Q: The target is an RHS repeat domain-containing protein from Escherichia coli: MGRKTAYEYNDEGDIWHVALPGGYSLYYDYNDAGQLTRLTLPGDQVWQWDYDDKGSMVCLTDPQGRKQQFSYCAQGDLLARIMPGGATWRWSHDAPGNRERSRNAAFLY

The starting design is an 81-residue minibinder: QEAAALTVAEAIEAAIAYYEEVQRLFAQYIHRLRRRLRERGRTEFSPETREAMRRIRRAFMEVFAKVMPDLFEELAEQRQQ

The predicted pose of the binder on its target:
Amino acid sequence: MGRKTAYEYNDEGDIWHVALPGGYSLYYDYNDAGQLTRLTLPGDQVWQWDYDDKGSMVCLTDPQGRKQQFSYCAQGDLLARIMPGGATWRWSHDAPGNRERSRNAAFLY
Amino acid sequence: QEAAALTVAEAIEAAIAYYEEVQRLFAQYIHRLRRRLRERGRTEFSPETREAMRRIRRAFMEVFAKVMPDLFEELAEQRQQ
């Protein structure tokens, strides 16, 4: 309501295209598990996500091609987030409920 | 410079960061469910459970996917002024 925006759904029932007033479009692409793998914003600004075979997000790519990487333990808890340029946030899970976070600080874009 | 207002670009970055956090939480719950599945001697979710997971993801995407166009509509209104 109040929107002039048109939403289009794919055969799986997920939004794949949004037509905005003024001729702008957004596009959403999904993998077979229904997870978002690509978001295309106006101005060809593309965000991408990659997932492992267990469904965890392992990579995010921004419109400039810069990547963040994520790793997980066998229990599915986040172990590391690696920023573009190598700065790394780490979590320790050496005991149930324990969590440590460390960062190798760097200016990342 | 209206320090209290986010630019559209900043709002997009915040929405993407929120999406990332939600996806990590979903992954944590799914891994915990897999562990319980393995404790019962099973390795795969039932088709019903997989469908429920897809339905949960779709429900989230209905909300998240509509945040993005709202930000751009707001920008278009600002440019008319």
């Amino acid at each position: 309501m109040g929107r002039k925006t048109a939403y289009e759904y794919n055969d799986e029932g997920d939004i794949w295209h949004v037509a905005l007033p003024g001729g702008y479009s957004l596009y959403y692409d999904y993998n077979d598990a229904g997870q978002l793998t690509r978001l295309t914003l106006p101005g060809d600004q593309v965000w991408q996500w990659d997932y492992d075979d267990k469904g965890s997000m392992v990579c995010l790519t921004d419109p400039q091609g810069r990547k963040q990487q994520f790793s997980y333990c066998a229990q599915g808890d986040l172990l590391a987030r690696i920023m573009p340029g190598g700065a790394t946030w780490r979590w320790s899970h050496d005991a149930p409920g324990n969590r440590e976070r460390s960062r190798n600080a760097a200016f990342l874009y | 410079q209206e320090a209290a207002a986010l630019t559209v670009a900043e709002a997009i970055e915040a929405a993407i960061a929120y999406y990332e956090e939600v996806q990590r939480l979903f992954a944590q719950y799914i891994h915990r469910l897999r562990r319980r599945l393995r404790e019962r001697g099973r390795t795969e979710f039932s088709p019903e459970t997989r469908e429920a997971m897809r339905r949960i993801r779709r429900a989230f995407m209905e909300v998240f996917a509509k945040v993005m166009p709202d930000l751009f509509e707001e920008l278009a209104e600002q440019r008319q002024q």

Where do they meet?

A: Two binder helices lie across the target's strands and adjoining loops. Helix 1 covers target W47, W49 and M57, while helix 2 covers target I15, L20 and Y28. All structures and binding outcomes here are computed, not measured.

Q: Does I12L/R54T bind more tightly or more loosely than the start?

A: More loosely, by prediction, so it is dropped. On helix 1, leucine meets target L41 as isoleucine does. On helix 2, the short threonine loses arginine's hydrogen bond to the target D32 backbone, a possible cause.

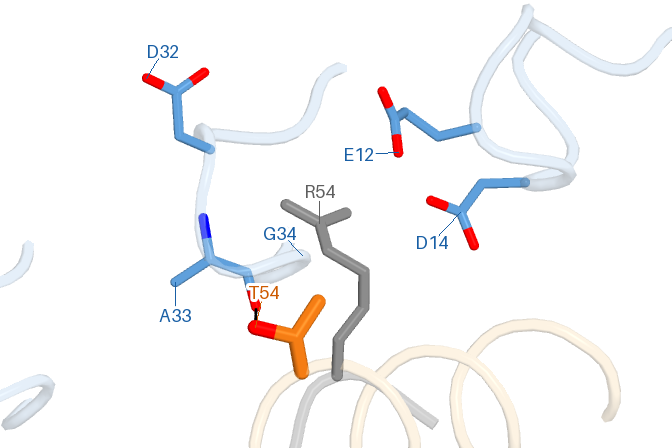
R54T near target D32 and A33, with the old side chain gray, the new one orange and target residues blue. Each close-up shows one of several predicted models, with close polar atoms joined by dashes; the text counts only contacts that most of the models share.

Q: Is I16E/P69K expected to increase affinity?

A: No, a large decrease is expected. Binder I16 rests on target W47 and W49, and binder P69 on target V18 and L20. Charges probably suit these greasy patches poorly, but the variant cannot be placed reliably, so its contacts are unknown.

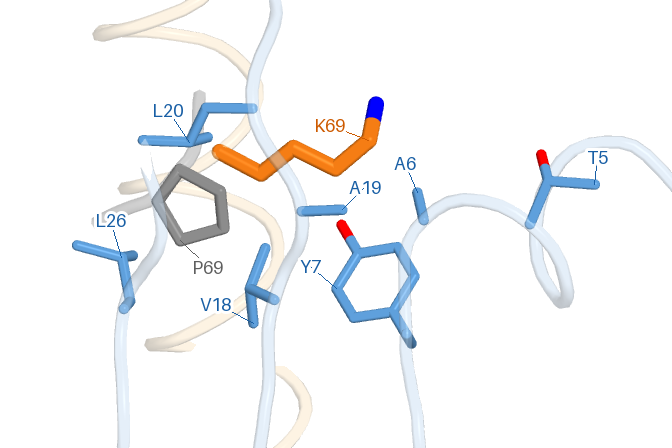
P69K beside target V18 and L20.

Q: Does E20T/Q80L hurt binding?

A: No, it is predicted to help, and both mutations carry forward. On helix 1, threonine keeps glutamate's contacts with target M57 and L60 and adds a hydrogen bond to target W49. Binder E21 takes over the salt bridge to target R81. Position 80 makes no lasting contact either way, though this round cannot separate the two mutations.

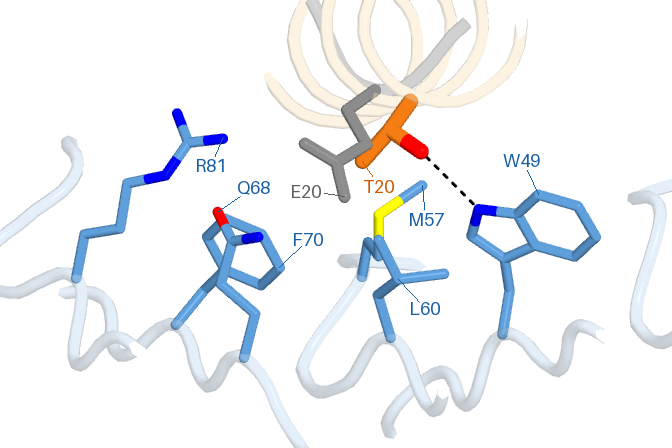
E20T among target W49, M57, L60 and R81.

Q: Is I16V/R32E tighter or looser than the best design so far?

A: Looser, as modelled. Valine still meets target W47 and W49 and adds L60, but further along helix 1, position 32 loses its salt bridge to target D77. Placing an acid near another acid may contribute.

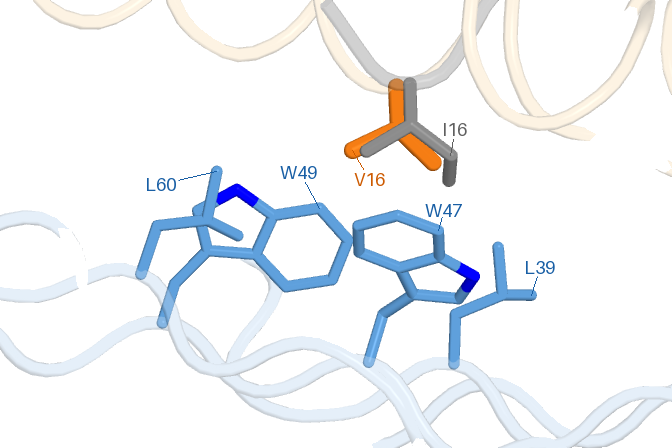
I16V beside target W47, W49 and L60.

Q: Should E13Q/R54K raise affinity?

A: No change is expected, so neither is kept. Glutamine lies against target W47 as glutamate does. Lysine trades arginine's bonds to target D14 and D32 for a salt bridge to target E12, perhaps a fair exchange among these acidic loops.

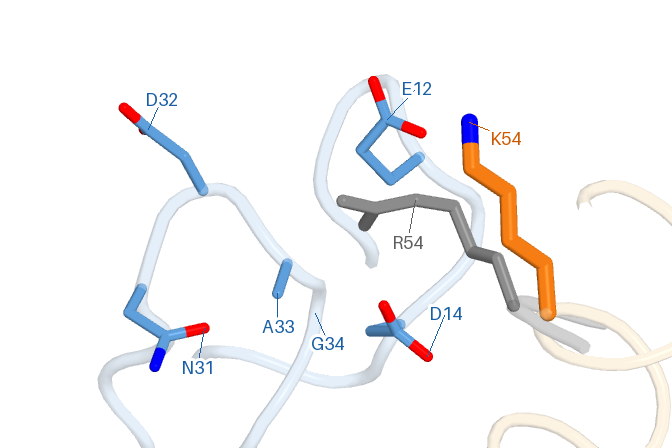
R54K near target E12, D14 and D32.

Q: Does binding suffer with R24K/M68L?

A: Yes, in the prediction. On helix 1, lysine holds target M57 and F70 but loses Y72, and binder E21's salt bridge disappears. On helix 2, leucine settles on target L39, which methionine only grazes, apparently without compensating.

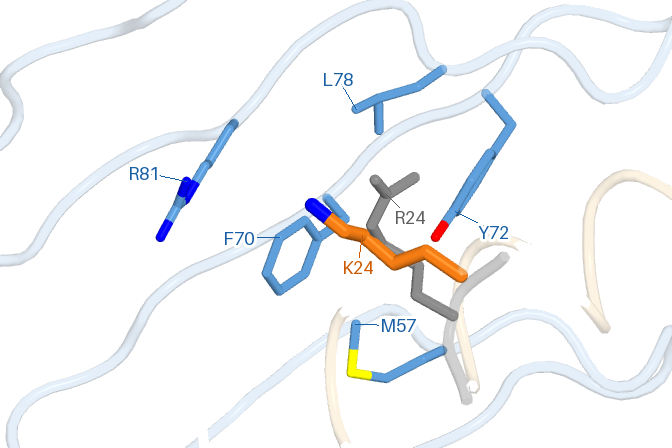
R24K beside target M57, F70 and Y72.

Q: Does R35Q/E77D tighten or loosen binding?

A: Neither; predicted binding is similar, and the pair is left behind. Glutamine preserves helix 1's contact with target Q75. The shorter aspartate on helix 2 loses a salt bridge to target R3, suggesting that bridge matters little.

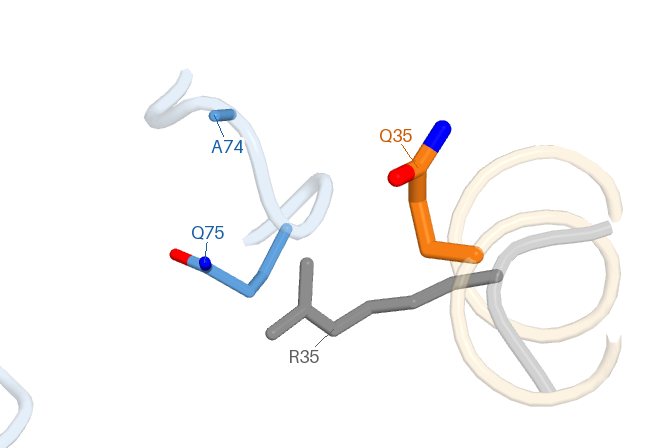
R35Q beside target A74 and Q75.

Q: Is higher affinity expected from E13R/Q23M/H31N?

A: Yes, an increase is expected, and all three helix 1 mutations are kept. Histidine hydrogen-bonds to the target backbone at A74 and G76; asparagine instead bonds to target S56 and the K54 backbone. Its compact amide, both donor and acceptor, may suit that loop. Position 13 stays on target W47, and methionine only brushes target L36 and M57. No single mutation can claim the gain.

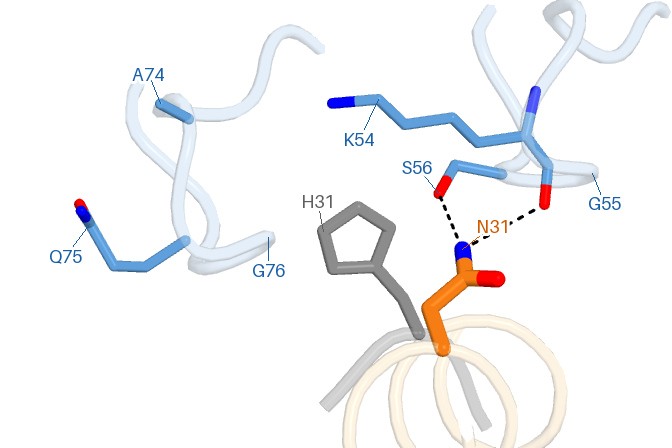
H31N between target K54, S56, A74 and G76.

Q: Does R24S/F64M harm binding?

A: Yes, the predicted loss is large. Arginine lies across target M57, F70 and L78, a patch that serine scarcely reaches. On helix 2, methionine gives up phenylalanine's hold on target Y28 and L39. Both helices lose nonpolar packing, which probably explains the drop.

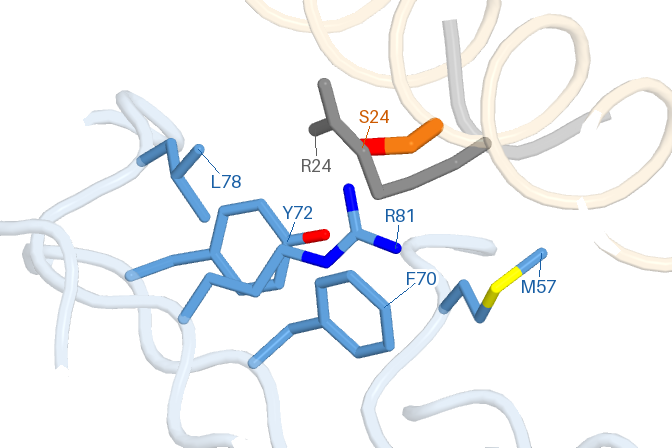
R24S near target M57, F70 and L78.

Q: Is Q28M/K66R tighter or looser?

A: About the same, as computed, so it is not adopted. On helix 1, methionine stays against target Y72 but cannot make glutamine's hydrogen bond to the target G76 backbone. On helix 2, arginine keeps target Y7 and adds a hydrogen bond to Y9. The changes may offset each other.

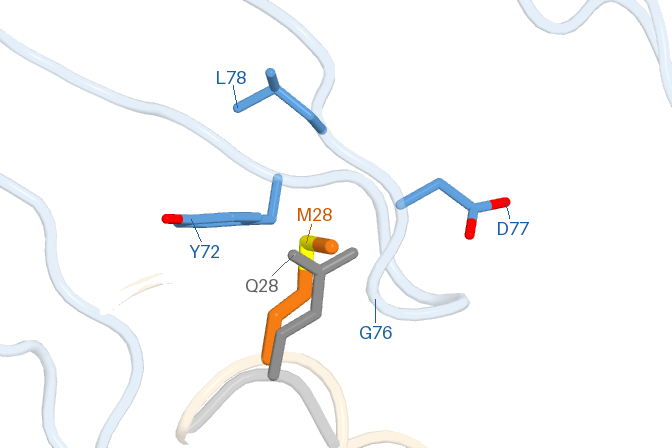
Q28M beside target Y72 and G76.

Q: Should M68I/F72Y increase affinity?

A: No change is expected from this helix 2 pair. Isoleucine has a lighter touch on target L41 than methionine, while tyrosine keeps phenylalanine's ring contacts with target L20 and P42.

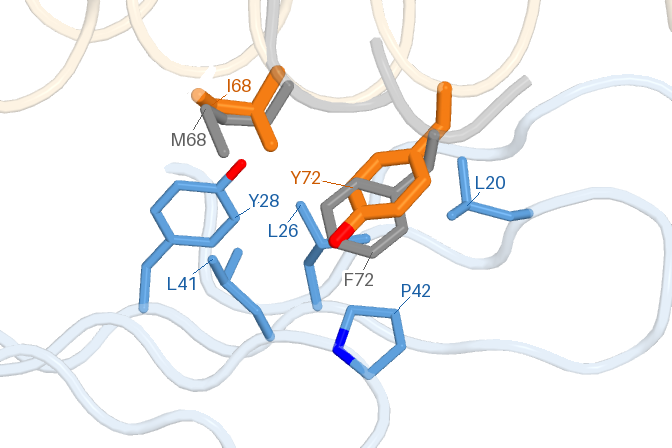
F72Y and M68I near target L20, L41 and P42.

Q: Does R58K/M61W/E62V cost any binding?

A: Yes, modelled binding suffers. On helix 2, R58 bonds to the target backbone at E12 and G13 and pairs with target D14. Lysine, lacking arginine's broad hydrogen-bonding head, only skims that loop. Tryptophan keeps target Y30 and L36 but loses Y28, and valine finds no stable partner. Any of these could contribute.

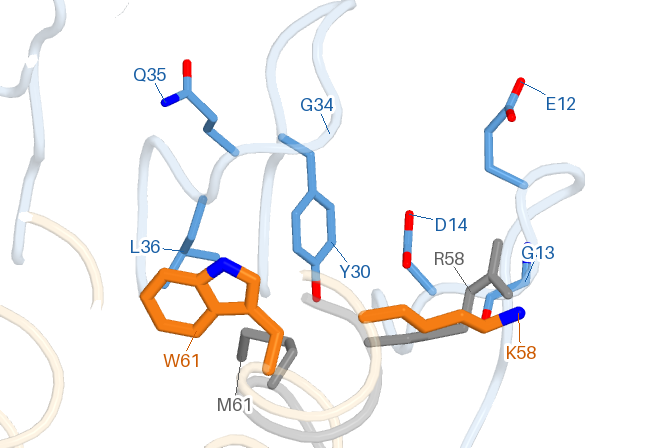
M61W and R58K near target E12, D14, Y30 and L36.

Q: Which way does R13M/Y19K/E21Y move binding?

A: It is predicted to be far looser. Methionine stays on target W47, and lysine even gains contacts with target W49 and Y51, but tyrosine loses the salt bridge to target R81. Their helix 1 neighbors T20 and R24 also lose packing. The lost bridge and a charge beside nonpolar target L36 are both plausible causes.

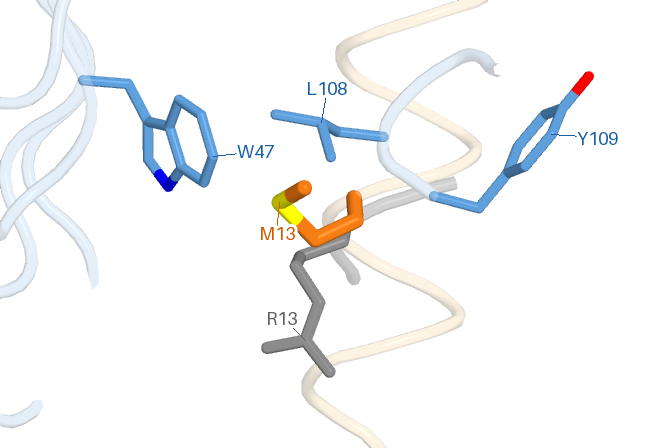
R13M beside target W47.

Q: Is I16F/F72Y/E77A expected to raise affinity?

A: No, a large decrease is expected. Phenylalanine adds target W49 to isoleucine's L39 and W47, tyrosine loses target L20, and binder M68 leaves target L41. Position 77 has no lasting contact either way. The bulkier ring at 16 may disturb the fit, but the contacts hardly explain so large a loss.

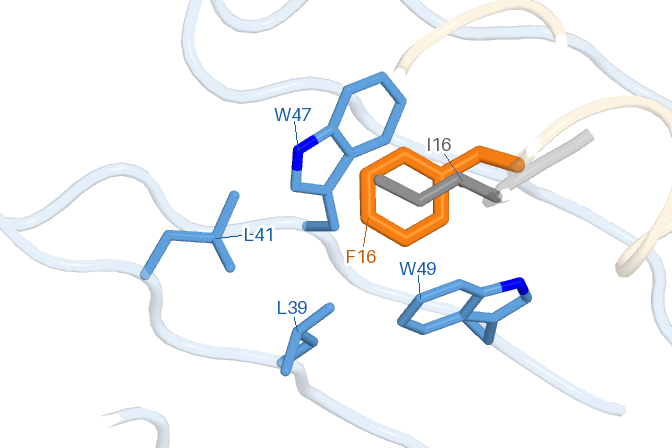
I16F among target L39, W47 and W49.

Q: Does T20Y/R24F/R79W hurt?

A: Yes, severely, by prediction. Tyrosine loses threonine's hydrogen bond to target W49, and phenylalanine shifts from target M57 and F70 toward Y72. Two rings a turn apart may crowd helix 1, since binder E21 and N31 lose contacts too. The tryptophan on helix 2 merely grazes target P42.

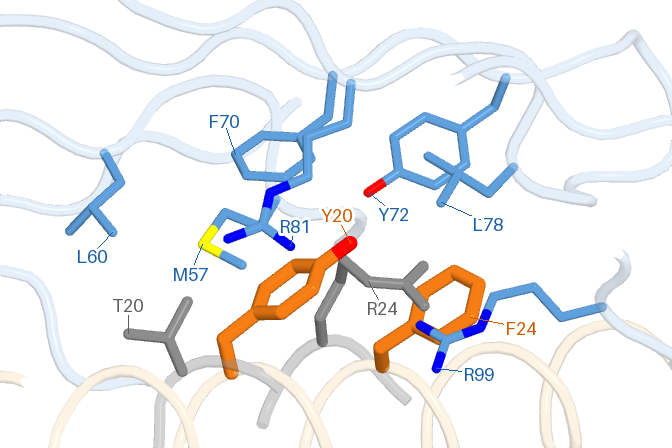
R24F and T20Y near target M57, F70, Y72 and L78.

Q: Does M61T/P69A bind more tightly or more loosely?

A: More tightly, as modelled, and both carry forward. Threonine keeps target Y30 while releasing Y28 and L36; alanine meets target Y7 where proline meets V18 and L20. Binder E62 and F72 gain packing on target I15 and L26, respectively. Smaller side chains, or the removal of a helix-straining proline, may let helix 2 settle better.

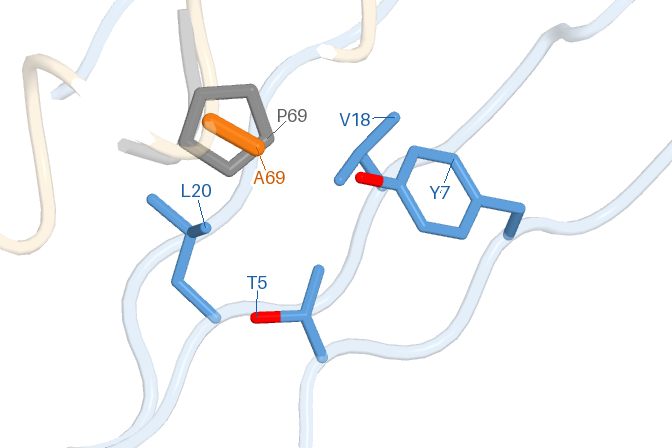
P69A near target Y7, V18 and L20.

Q: Should affinity rise with E62N/F72Y?

A: No change is expected, and the best design so far stands. Asparagine adds a hydrogen bond to the target I15 backbone, and tyrosine covers target L26, L41 and P42 just as phenylalanine does. The new bond may simply replace one with water.

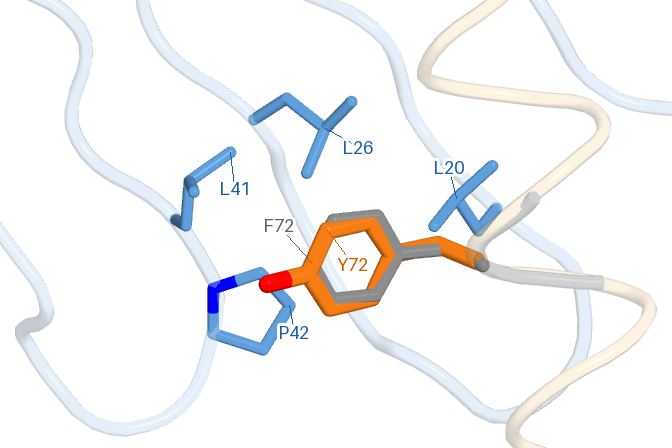
F72Y beside target L26, L41 and P42.

Q: Does A17M/A27N/E62N weaken binding?

A: No, it is predicted to be essentially neutral and is not kept. Replacing helix 1 alanines that contribute little contact, methionine reaches target L60 and asparagine bonds to the target G55 backbone. Binder N62 bonds to the target backbone at G13 and I15. Extra contacts alone do not account for this result.

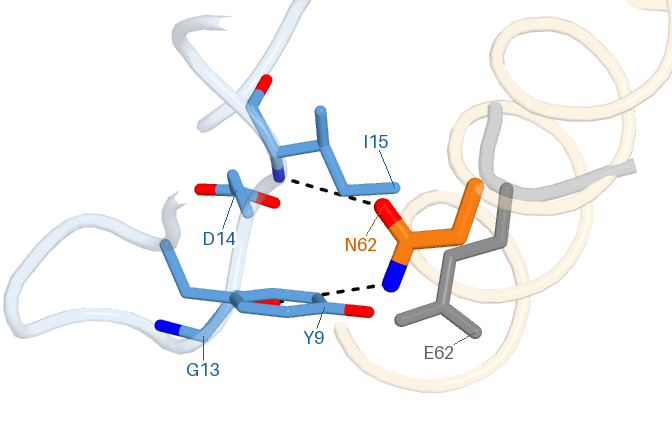
E62N near target G13 and I15.

Q: Is R24V/L80F tighter or looser?

A: Looser, by prediction. Valine retains target M57, F70 and L78, and position 80 stays off the interface. However, binder Q28 and N31 lose their hydrogen bonds to the target backbone at G76 and K54, with Q28 switching to target L78. The branched valine may alter how helix 1 sits.

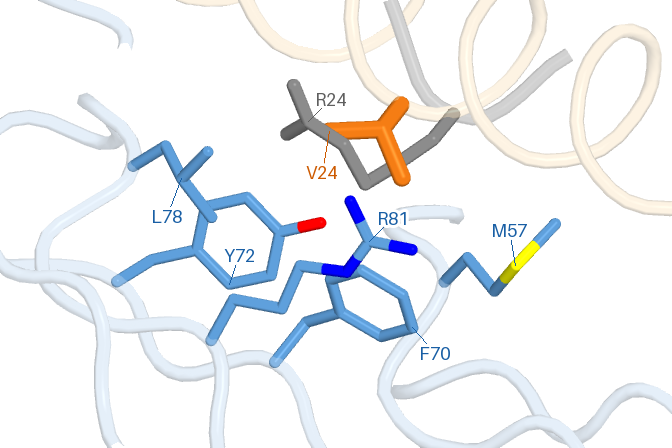
R24V beside target M57, F70 and L78.

Q: Which design is best overall?

A: The one carrying E13R/E20T/Q23M/H31N/M61T/P69A/Q80L. It has a confidently modelled interface and is predicted to bind far better than the start: QEAAALTVAEAIRAAIAYYTEVMRLFAQYINRLRRRLRERGRTEFSPETREAMRRIRRAFTEVFAKVMADLFEELAEQRLQ

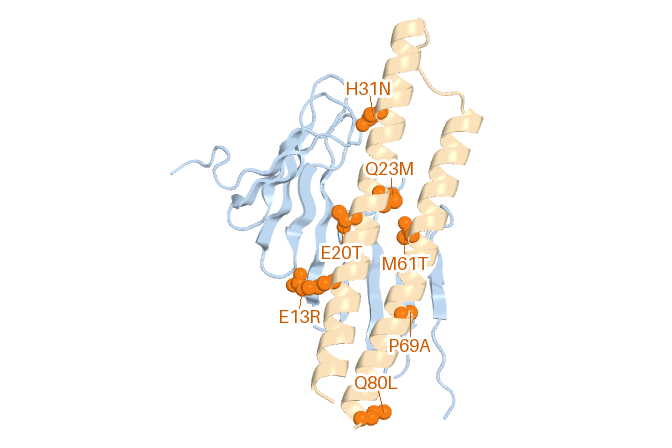
The final complex, with the target pale blue, the binder pale orange and side chains that differ from the start as orange spheres.

Q: What does this target want from a binder?

A: The mutations come in groups, so individual preferences are inferences. On helix 1, the predictions favor a medium-sized hydrophobic I16 against target L39 and W47, a small polar T20 bonding to target W49, and a compact amide at 31 for the target K54 loop. They also favor arginine at 24, stretched over target M57, F70 and L78, with binder E21 and R32 pairing with target R81 and D77.

On helix 2, they favor a positive residue at 54 and arginine at 58 beside the target's acidic loops, small residues at 61 and 69, and aromatic rings at 64 and 72 over the nonpolar strands. Binder positions 35, 62 and 66 appear more tolerant.

The predictions argue against charges at binder positions 16 and 69, bulky rings at 16, 20, 24 and 61, and shortening R24. Added contacts alone do not ensure tighter predicted binding.